Engineer: The target is a peptidoglycan-binding protein from an Acidobacteriota bacterium, with this sequence: MTDQDLKNKYQPVADFMSHNGFQIQHFHVQDGKAVLSAVAPTEYLKARAWDEIKKIDSSFSDLQHDISLGSGAMYVVKSGDNLSNISKAFYGNPNQYPKIAQANNIANPDKIQVGQQLKIPAA

The starting design is an 84-residue minibinder: MDLYEAMKRVVSSEERKRRFEAILKRRMARASRAIRDALFILRNAYRYEADGGPLTREIAELIRKKMGEEGYRAAMEVLEEALR

Folding the sequences together gives this model.
């Protein structure tokens, strides 16, 4: 398996991370192993990254990974979003939206707008 | 005791985790390629379990098969030394 084949194999994990507010520190190949290190925005997403890795190779044989927990993320509100579905995406639980509302001084959770930047707390 | 049970016990204690990490680093540095590949898998399984896992018996058995007999024995030696 070539270095490019290994990088392609784990590219879906890197893509998942990029789309979910991780900060990727390293993604390269060394000694026939992929190396991926990143900072997760929440505990839930850290666990989800492990799920993505397991889908690719549940024997953990050719990826060296180091995923640490950071201080959260910034999120830009998209069409169709509400705080509940954003909370579900970042915490796995829609009922944690008050954390997001409080961190952003949002009095009315129903009044978020497309393009609005939200601070997502890590916990 | 198998890999599943030993891993649960190692990860349950910060002292055992520190010992495991030191032992693993030492043994990887001296290992043949086949043993080093097995210990690489062990390190990944350890990190997964330490992050909340959970490492299941099904995954542990897959890991054992991937390590092979010699690799699995080497991995168990690391875990058992960490538990002393």
């Amino acid at each position: 398996m070539t270095d490019q084949d290994l990088k392609n194999k784990y590219q879906p994990v890197a893509d998942f991370m990029s789309h979910n507010g991780f900060q990727i520190q390293h993604f390269h190949v060394q000694d026939g192993k992929a190396v991926l290190s990143a900072v997760a925005p929440t505990e839930y997403l850290k666990a989800r990254a492990w799920d993505e890795i397991k889908k690719i190779d549940s024997s953990f044989s050719d990826l060296q990974h180091d995923i640490s927990l950071g201080s959260g993320a910034m999120y830009v509100v998209k069409s169709g979003d509400n705080l509940s579905n954003i909370s579900k995406a970042f915490y796995g639980n829609p009922n944690q939206y008050p954390k997001i509302a409080q961190a952003n001084n949002i009095a009315n959770p129903d009044k978020i707008q497309v393009g609005q930047q939200l601070k997502i707390p890590a916990a | 005791m198998d890999l599943y049970e030993a891993m649960k016990r190692v990860v349950s204690s910060e002292e055992r985790k520190r010992r495991f990490e030191a032992i693993l680093k030492r043994r990887m540095a001296r290992a043949s390629r086949a043993i080093r590949d097995a210990l690489f898998i062990l390190r990944n399984a350890y990190r997964y379990e330490a992050d909340g896992g959970p490492l299941t018996r099904e995954i542990a058995e897959l890991i054992r098969k991937k390590m092979g007999e010699e690799g699995y024995r080497a991995a168990m030696e690391v875990l058992e030394e960490a538990l002393r």

What does the site look like?

Analyst: The target offers a helix carrying Lys46, Trp50 and Lys54, a loop from Ser58 to Ser61, and strand residues including Lys33, Leu63, Gln64 and His65. The binder's third helix lies across these, with its Asp37 forming a salt bridge to target Lys33, while its fourth helix meets the loop. All structures and changes in binding described here are computed, and none has been checked by measurement.

Engineer: How does N44D+R47S, in the third helix, compare with the start?

Analyst: It gives a predicted loss. Binder Asn44 hydrogen-bonds to the backbone of target Phe60 and Leu63, while binder Arg47 rests against target Trp50 and bonds to the His65 backbone. The variant has no reliable placement, so its contacts are unknown. Aspartate lacks the amide's hydrogen-bond donor, which may matter, but the two edits cannot be judged separately.

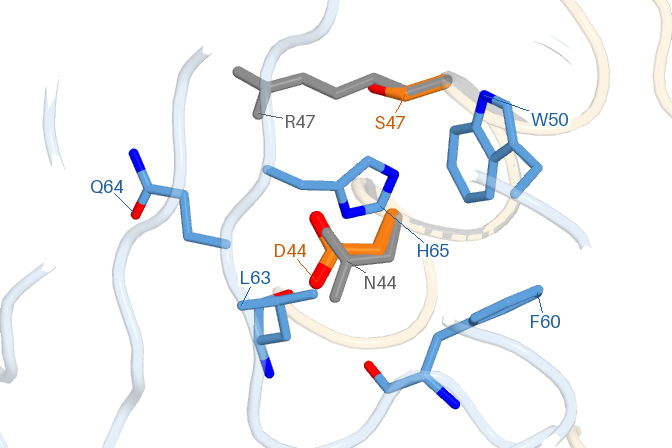
N44D+R47S laid onto the earlier pose near target Trp50, Phe60, Leu63 and His65, with old side chains gray, new ones orange and target residues blue. Dashes in these pictures mark polar contacts in a single prediction; a bond that most other predictions lack is treated as absent in the text.

Engineer: What about F40L+Y48W, on the same helix?

Analyst: Predicted binding is weaker. Binder Phe40 covers target Lys33 and the stretch from Ser61 to Gln64. Binder Tyr48 lies against target Trp50 and Phe60 and hydrogen-bonds to Lys54. Leucine is smaller than the ring it replaces, and tryptophan adds bulk while removing a hydroxyl. With the bound arrangement uncertain, either edit could be responsible.

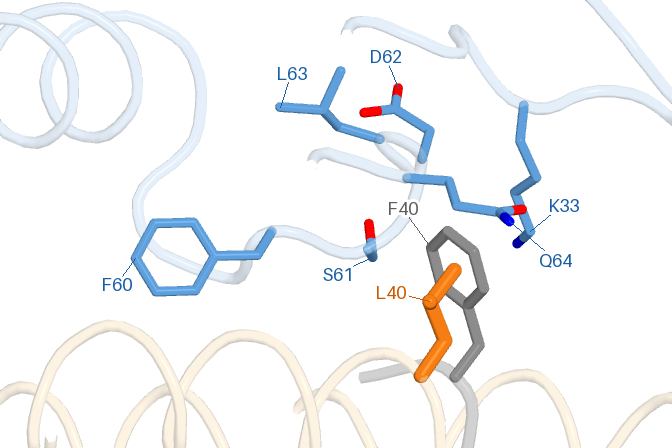
F40L beside target Lys33 and the stretch from Phe60 to Gln64.

Engineer: And N44W by itself?

Analyst: That scores below the start. A large indole replaces the small amide that bonds to the target backbone, and no dependable binding geometry emerges. The likely reading is that tryptophan neither fits so close to the backbone nor reproduces those bonds.

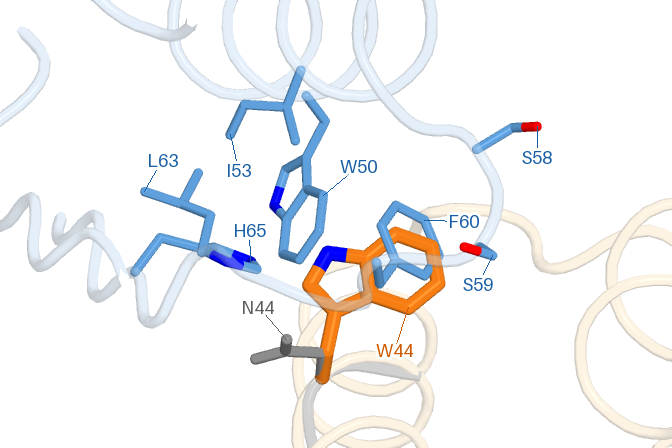
N44W laid onto the earlier pose among target Trp50, Phe60, Leu63 and His65.

Engineer: What does F40E do?

Analyst: It is predicted to destabilize the complex. Glutamate might seem a partner for target Lys33, but the original ring also touches target Asp62 and Leu63. The new contacts are unresolved, though losing a nonpolar surface and bringing a negative charge near that aspartate could both be costly.

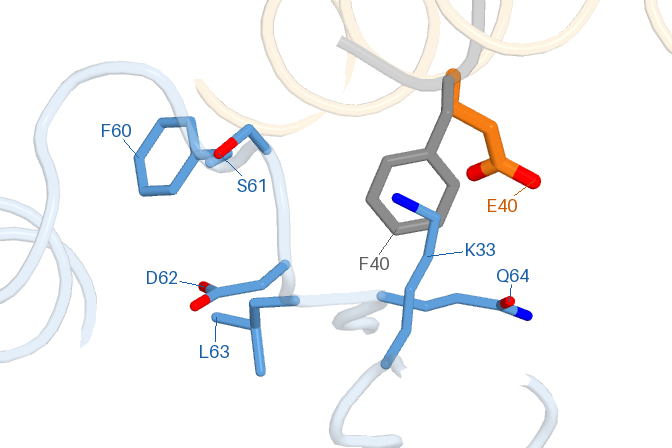
F40E with target Lys33, Ser61, Asp62, Leu63 and Gln64.

Engineer: How does Y48R fare?

Analyst: The result is a predicted loss. Tyrosine supplies a ring for target Trp50 and Phe60 and a hydrogen bond to Lys54. Arginine's position cannot be established, but it plausibly matches the aromatic surface less well and brings a positive charge toward that lysine.

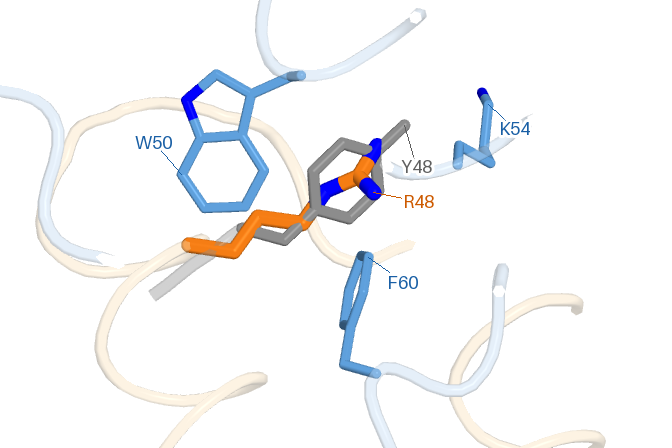
Y48R near target Trp50, Lys54 and Phe60.

Engineer: What happens with N44P+L62V?

Analyst: The pair scores below the start. Binder Leu62, in the fourth helix, only grazes target Ser58, whereas binder Asn44 bonds to the target backbone. Proline removes that amide and tends to disrupt a helix, and valine also suits helices less than leucine does. The modelled complex is too uncertain to show which matters.

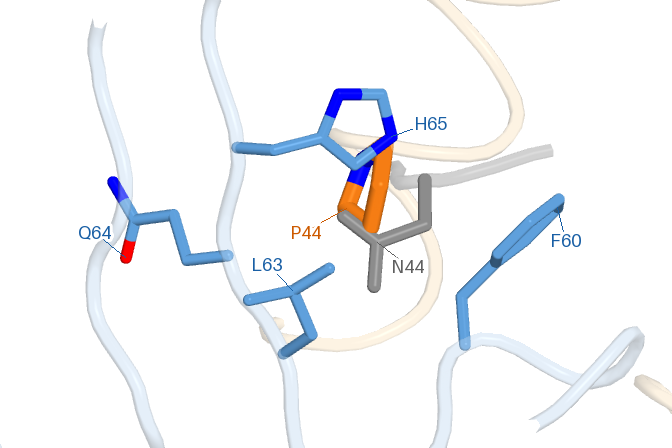
N44P beside target Phe60, Leu63, Gln64 and His65.

Engineer: What about D51A, farther along the third helix?

Analyst: Binding is predicted to be weaker. Binder Asp51 forms a salt bridge with target Lys46 and a hydrogen bond with Trp50. Alanine's methyl group can make neither, which may explain why this variant finds no convincing position on the target.

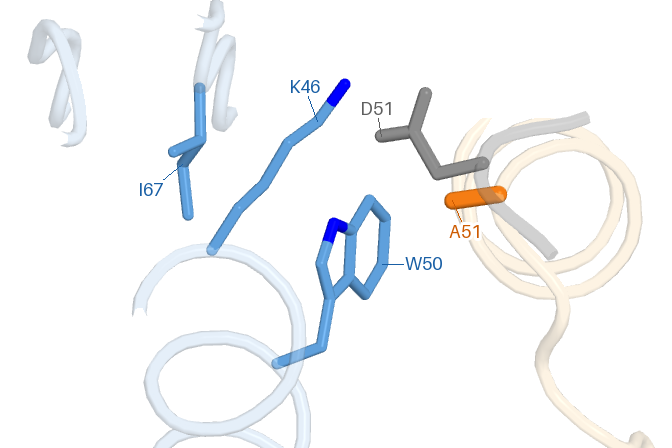
D51A with target Lys46, Trp50 and Ile67.

Engineer: And L62Y?

Analyst: It comes out as a predicted loss. The leucine makes only glancing contact with target Ser58, and the bulkier tyrosine variant cannot be placed reliably. The contacts do not explain this result.

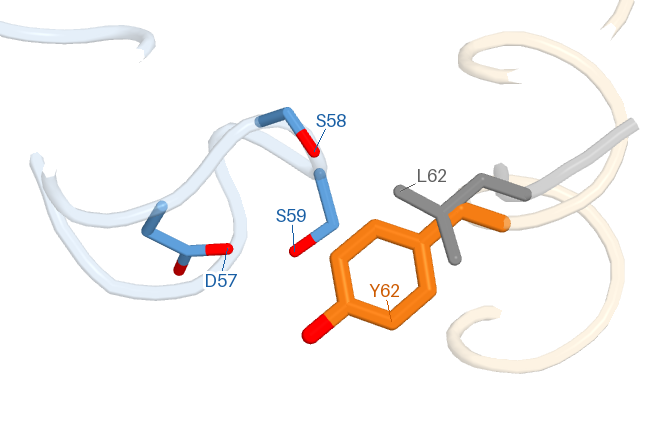
L62Y near target Asp57, Ser58 and Ser59.

Engineer: Where does F40S land?

Analyst: It scores below the starting design, which is still the current lead. Serine is probably too small and polar to cover the surface that phenylalanine spans between target Lys33 and Gln64, although its own contacts are undetermined. Together with glutamate, it suggests that binder position 40 needs nonpolar bulk.

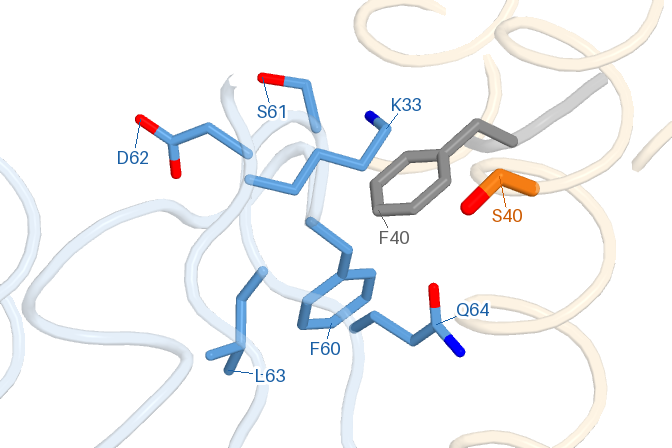
F40S alongside target Lys33 and residues Phe60 through Gln64.

Engineer: What is the effect of D51Y?

Analyst: This edit is predicted to destabilize the complex. Tyrosine could in principle stack with target Trp50, but it gives up the charge that pairs with Lys46, and no trustworthy arrangement appears. Since both a small and a large neutral replacement lose, the carboxylate seems to be what counts.

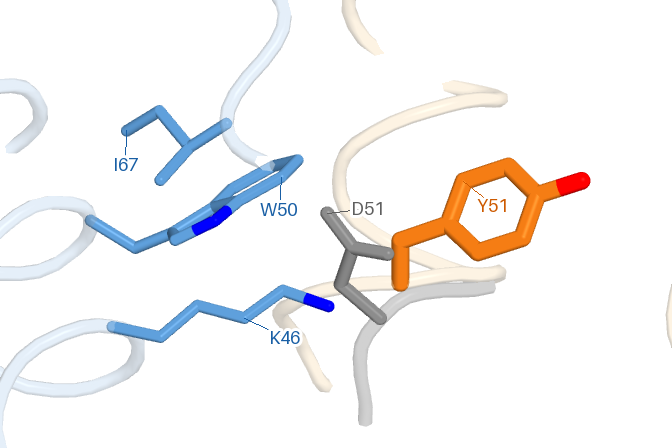
D51Y beside target Lys46, Trp50 and Ile67.

Engineer: How about F40L+I63M?

Analyst: That is a large predicted gain, and it becomes the current lead. Binder Leu40 keeps contact with target Lys33 and Gln64 but gives up Ser61, Asp62 and Leu63. In the fourth helix, binder Ile63 meets only target Ser59, while Met63 also reaches Phe60. Elsewhere, binder Arg33 gains a hydrogen bond to the backbone of target Asp31.

Methionine's longer, flexible chain may fit the aromatic ring well, but this variant isolates neither edit. F40L also appears in a losing pair with Y48W, which shows how little a paired result says about one member.

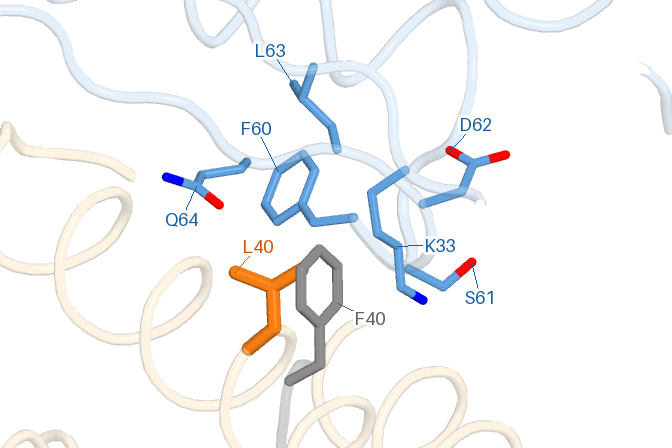
F40L with target Lys33, Gln64 and neighbouring residues Phe60 through Leu63.

Engineer: What does adding I59M do?

Analyst: Predicted binding is stronger, so the edit joins the current lead. Binder Ile59, in the fourth helix, only brushes target Lys54 and Ser58. Methionine settles against both and also reaches target Phe60. An unbranched nonpolar chain apparently spans a gap that isoleucine leaves open, and the hydrocarbon part of lysine can serve as a packing surface.

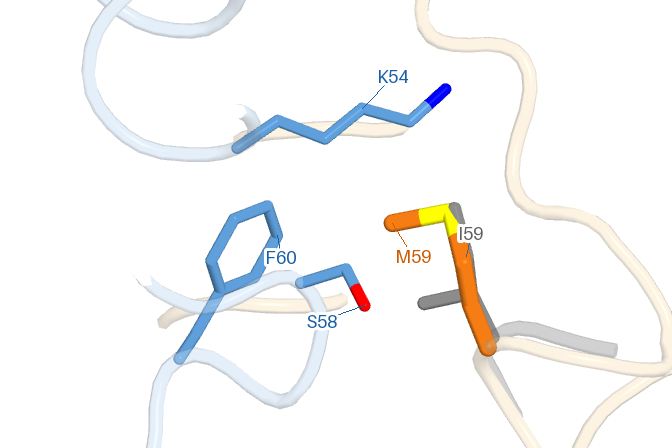
I59M among target Lys54, Ser58 and Phe60.

Engineer: And R64K, also in the fourth helix?

Analyst: Predicted binding is essentially unchanged, and the current lead keeps Arg64. Neither side chain makes lasting contact with the target, and both are positive, so the interface probably experiences little difference.

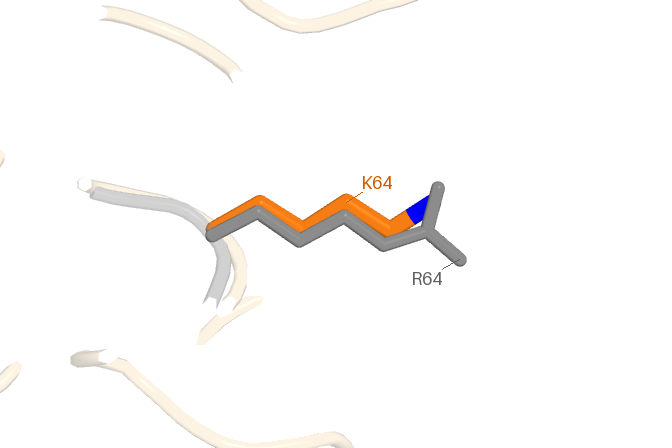
R64K, with no target residue close enough to be drawn.

Engineer: How does R47Y compare?

Analyst: It scores above the current lead and is carried forward. Binder Arg47 lies against target Trp50 and bonds to the His65 backbone, whereas tyrosine only skims Trp50. Binder Arg43 now bonds to that backbone instead, and binder Met59 loses its contact with target Ser58. Tyrosine's own contacts do not explain the gain, though the handover to Arg43 may contribute.

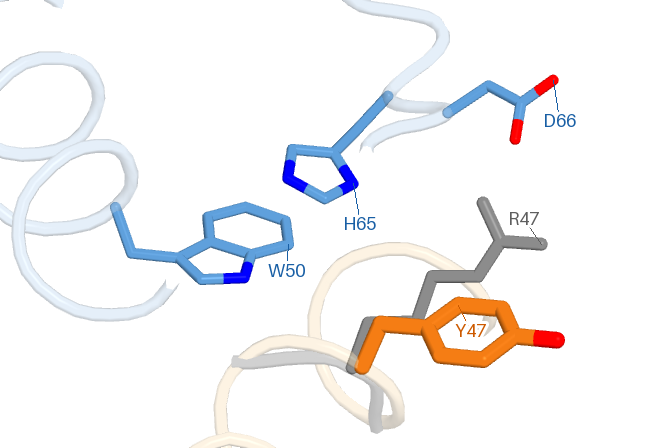
R47Y near target Trp50, His65 and Asp66.

Engineer: What about N44I?

Analyst: It brings a large predicted loss. In the current lead, binder Asn44 nestles against target Trp50 and Phe60 and still bonds to the Phe60 and Leu63 backbone. Isoleucine is similar in size, but its side chain cannot hydrogen-bond, and the variant lacks a credible bound position. Every variant replacing this asparagine loses, which points to a need for its compact amide.

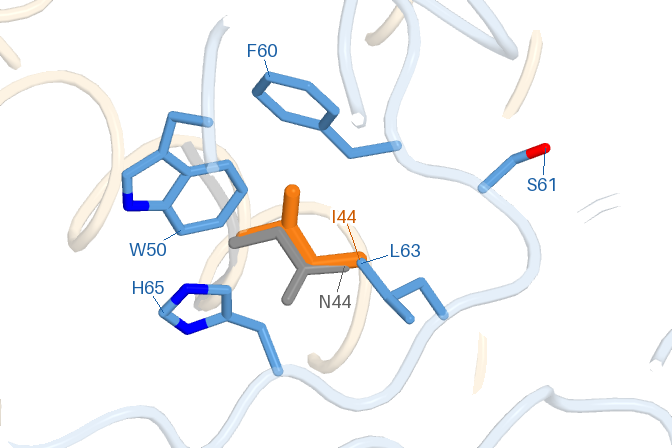
N44I laid onto the earlier pose beside target Trp50, Phe60, Leu63 and His65.

Engineer: What happens with I41T, in the third helix?

Analyst: Predicted binding is weaker, so Ile41 stays. It sits against target Ser61, while threonine makes only faint contact with Ser59, Phe60 and Ser61. The shorter, more polar side chain probably fills the space beside the loop less well.

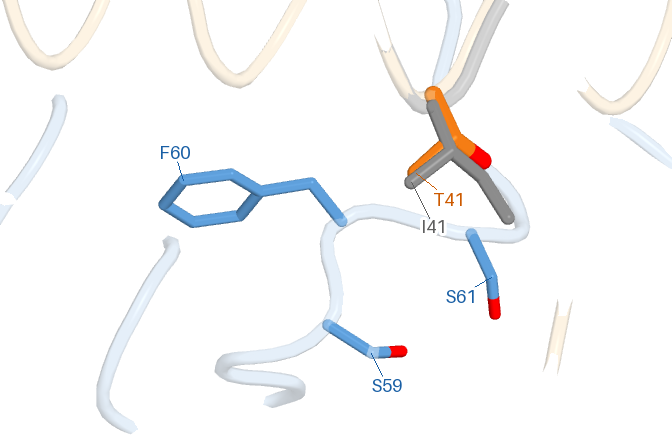
I41T next to target Ser59, Phe60 and Ser61.

Engineer: And M63L?

Analyst: It scores far below the current lead. Leucine keeps methionine's contact with target Ser59 but no longer reaches Phe60. Binder Lys66 shifts from target Ser61 to Ser59, and binder Tyr48 and Asp51 gain contacts with target Lys54 and Ala47, respectively, without making up the loss. This single edit supports the inference that methionine's reach matters here, since neither leucine nor isoleucine meets the ring.

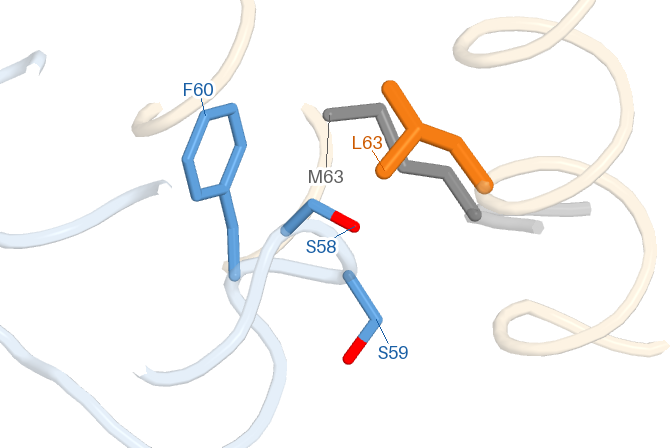
M63L beside target Ser58, Ser59 and Phe60.

Engineer: Which design is best overall?

Analyst: The one carrying F40L+R47Y+I59M+I63M. Its predicted binding is far stronger than the start's, and its interface is modelled with confidence. Its sequence is: MDLYEAMKRVVSSEERKRRFEAILKRRMARASRAIRDALLILRNAYYYEADGGPLTREMAELMRKKMGEEGYRAAMEVLEEALR

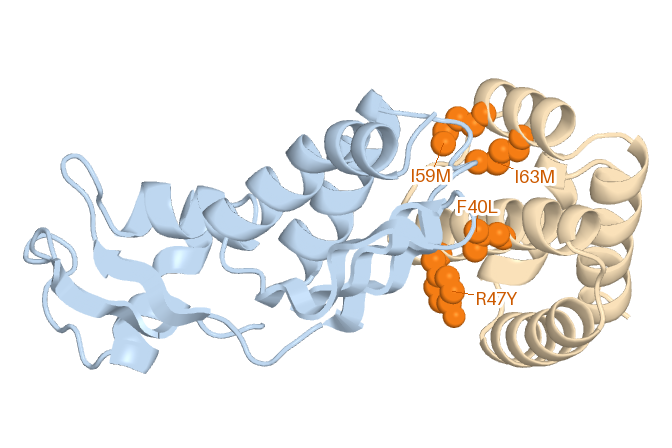
The whole final complex, with the target pale blue, the binder pale orange and side chains that differ from the start as orange spheres.

Engineer: What does this target want from a binder?

Analyst: The predictions favor nonpolar contact around target Trp50 and Phe60. Binder Tyr48 meets both, and flexible methionines at binder positions 59 and 63 reach Phe60 where the branched residues tried do not. They also favor specific polar partners: binder Asn44 for the backbone of target Phe60 and Leu63, and binder Asp51 for target Lys46 and Trp50.

Around that centre, the preferred binder has nonpolar Leu40 and Ile41, along with Tyr47, whose benefit may be indirect. Its Asp37 pairs with target Lys33, and its Arg33 and Arg43 bond to the target backbone, though no variant tests those positions.

The predictions argue against replacing binder Asn44, removing the charge at 51, putting glutamate or serine at 40 or arginine at 48, and shortening the reach at 41 or 63. Even the lightly engaged binder position 62 deserves care, since tyrosine there is predicted to weaken binding.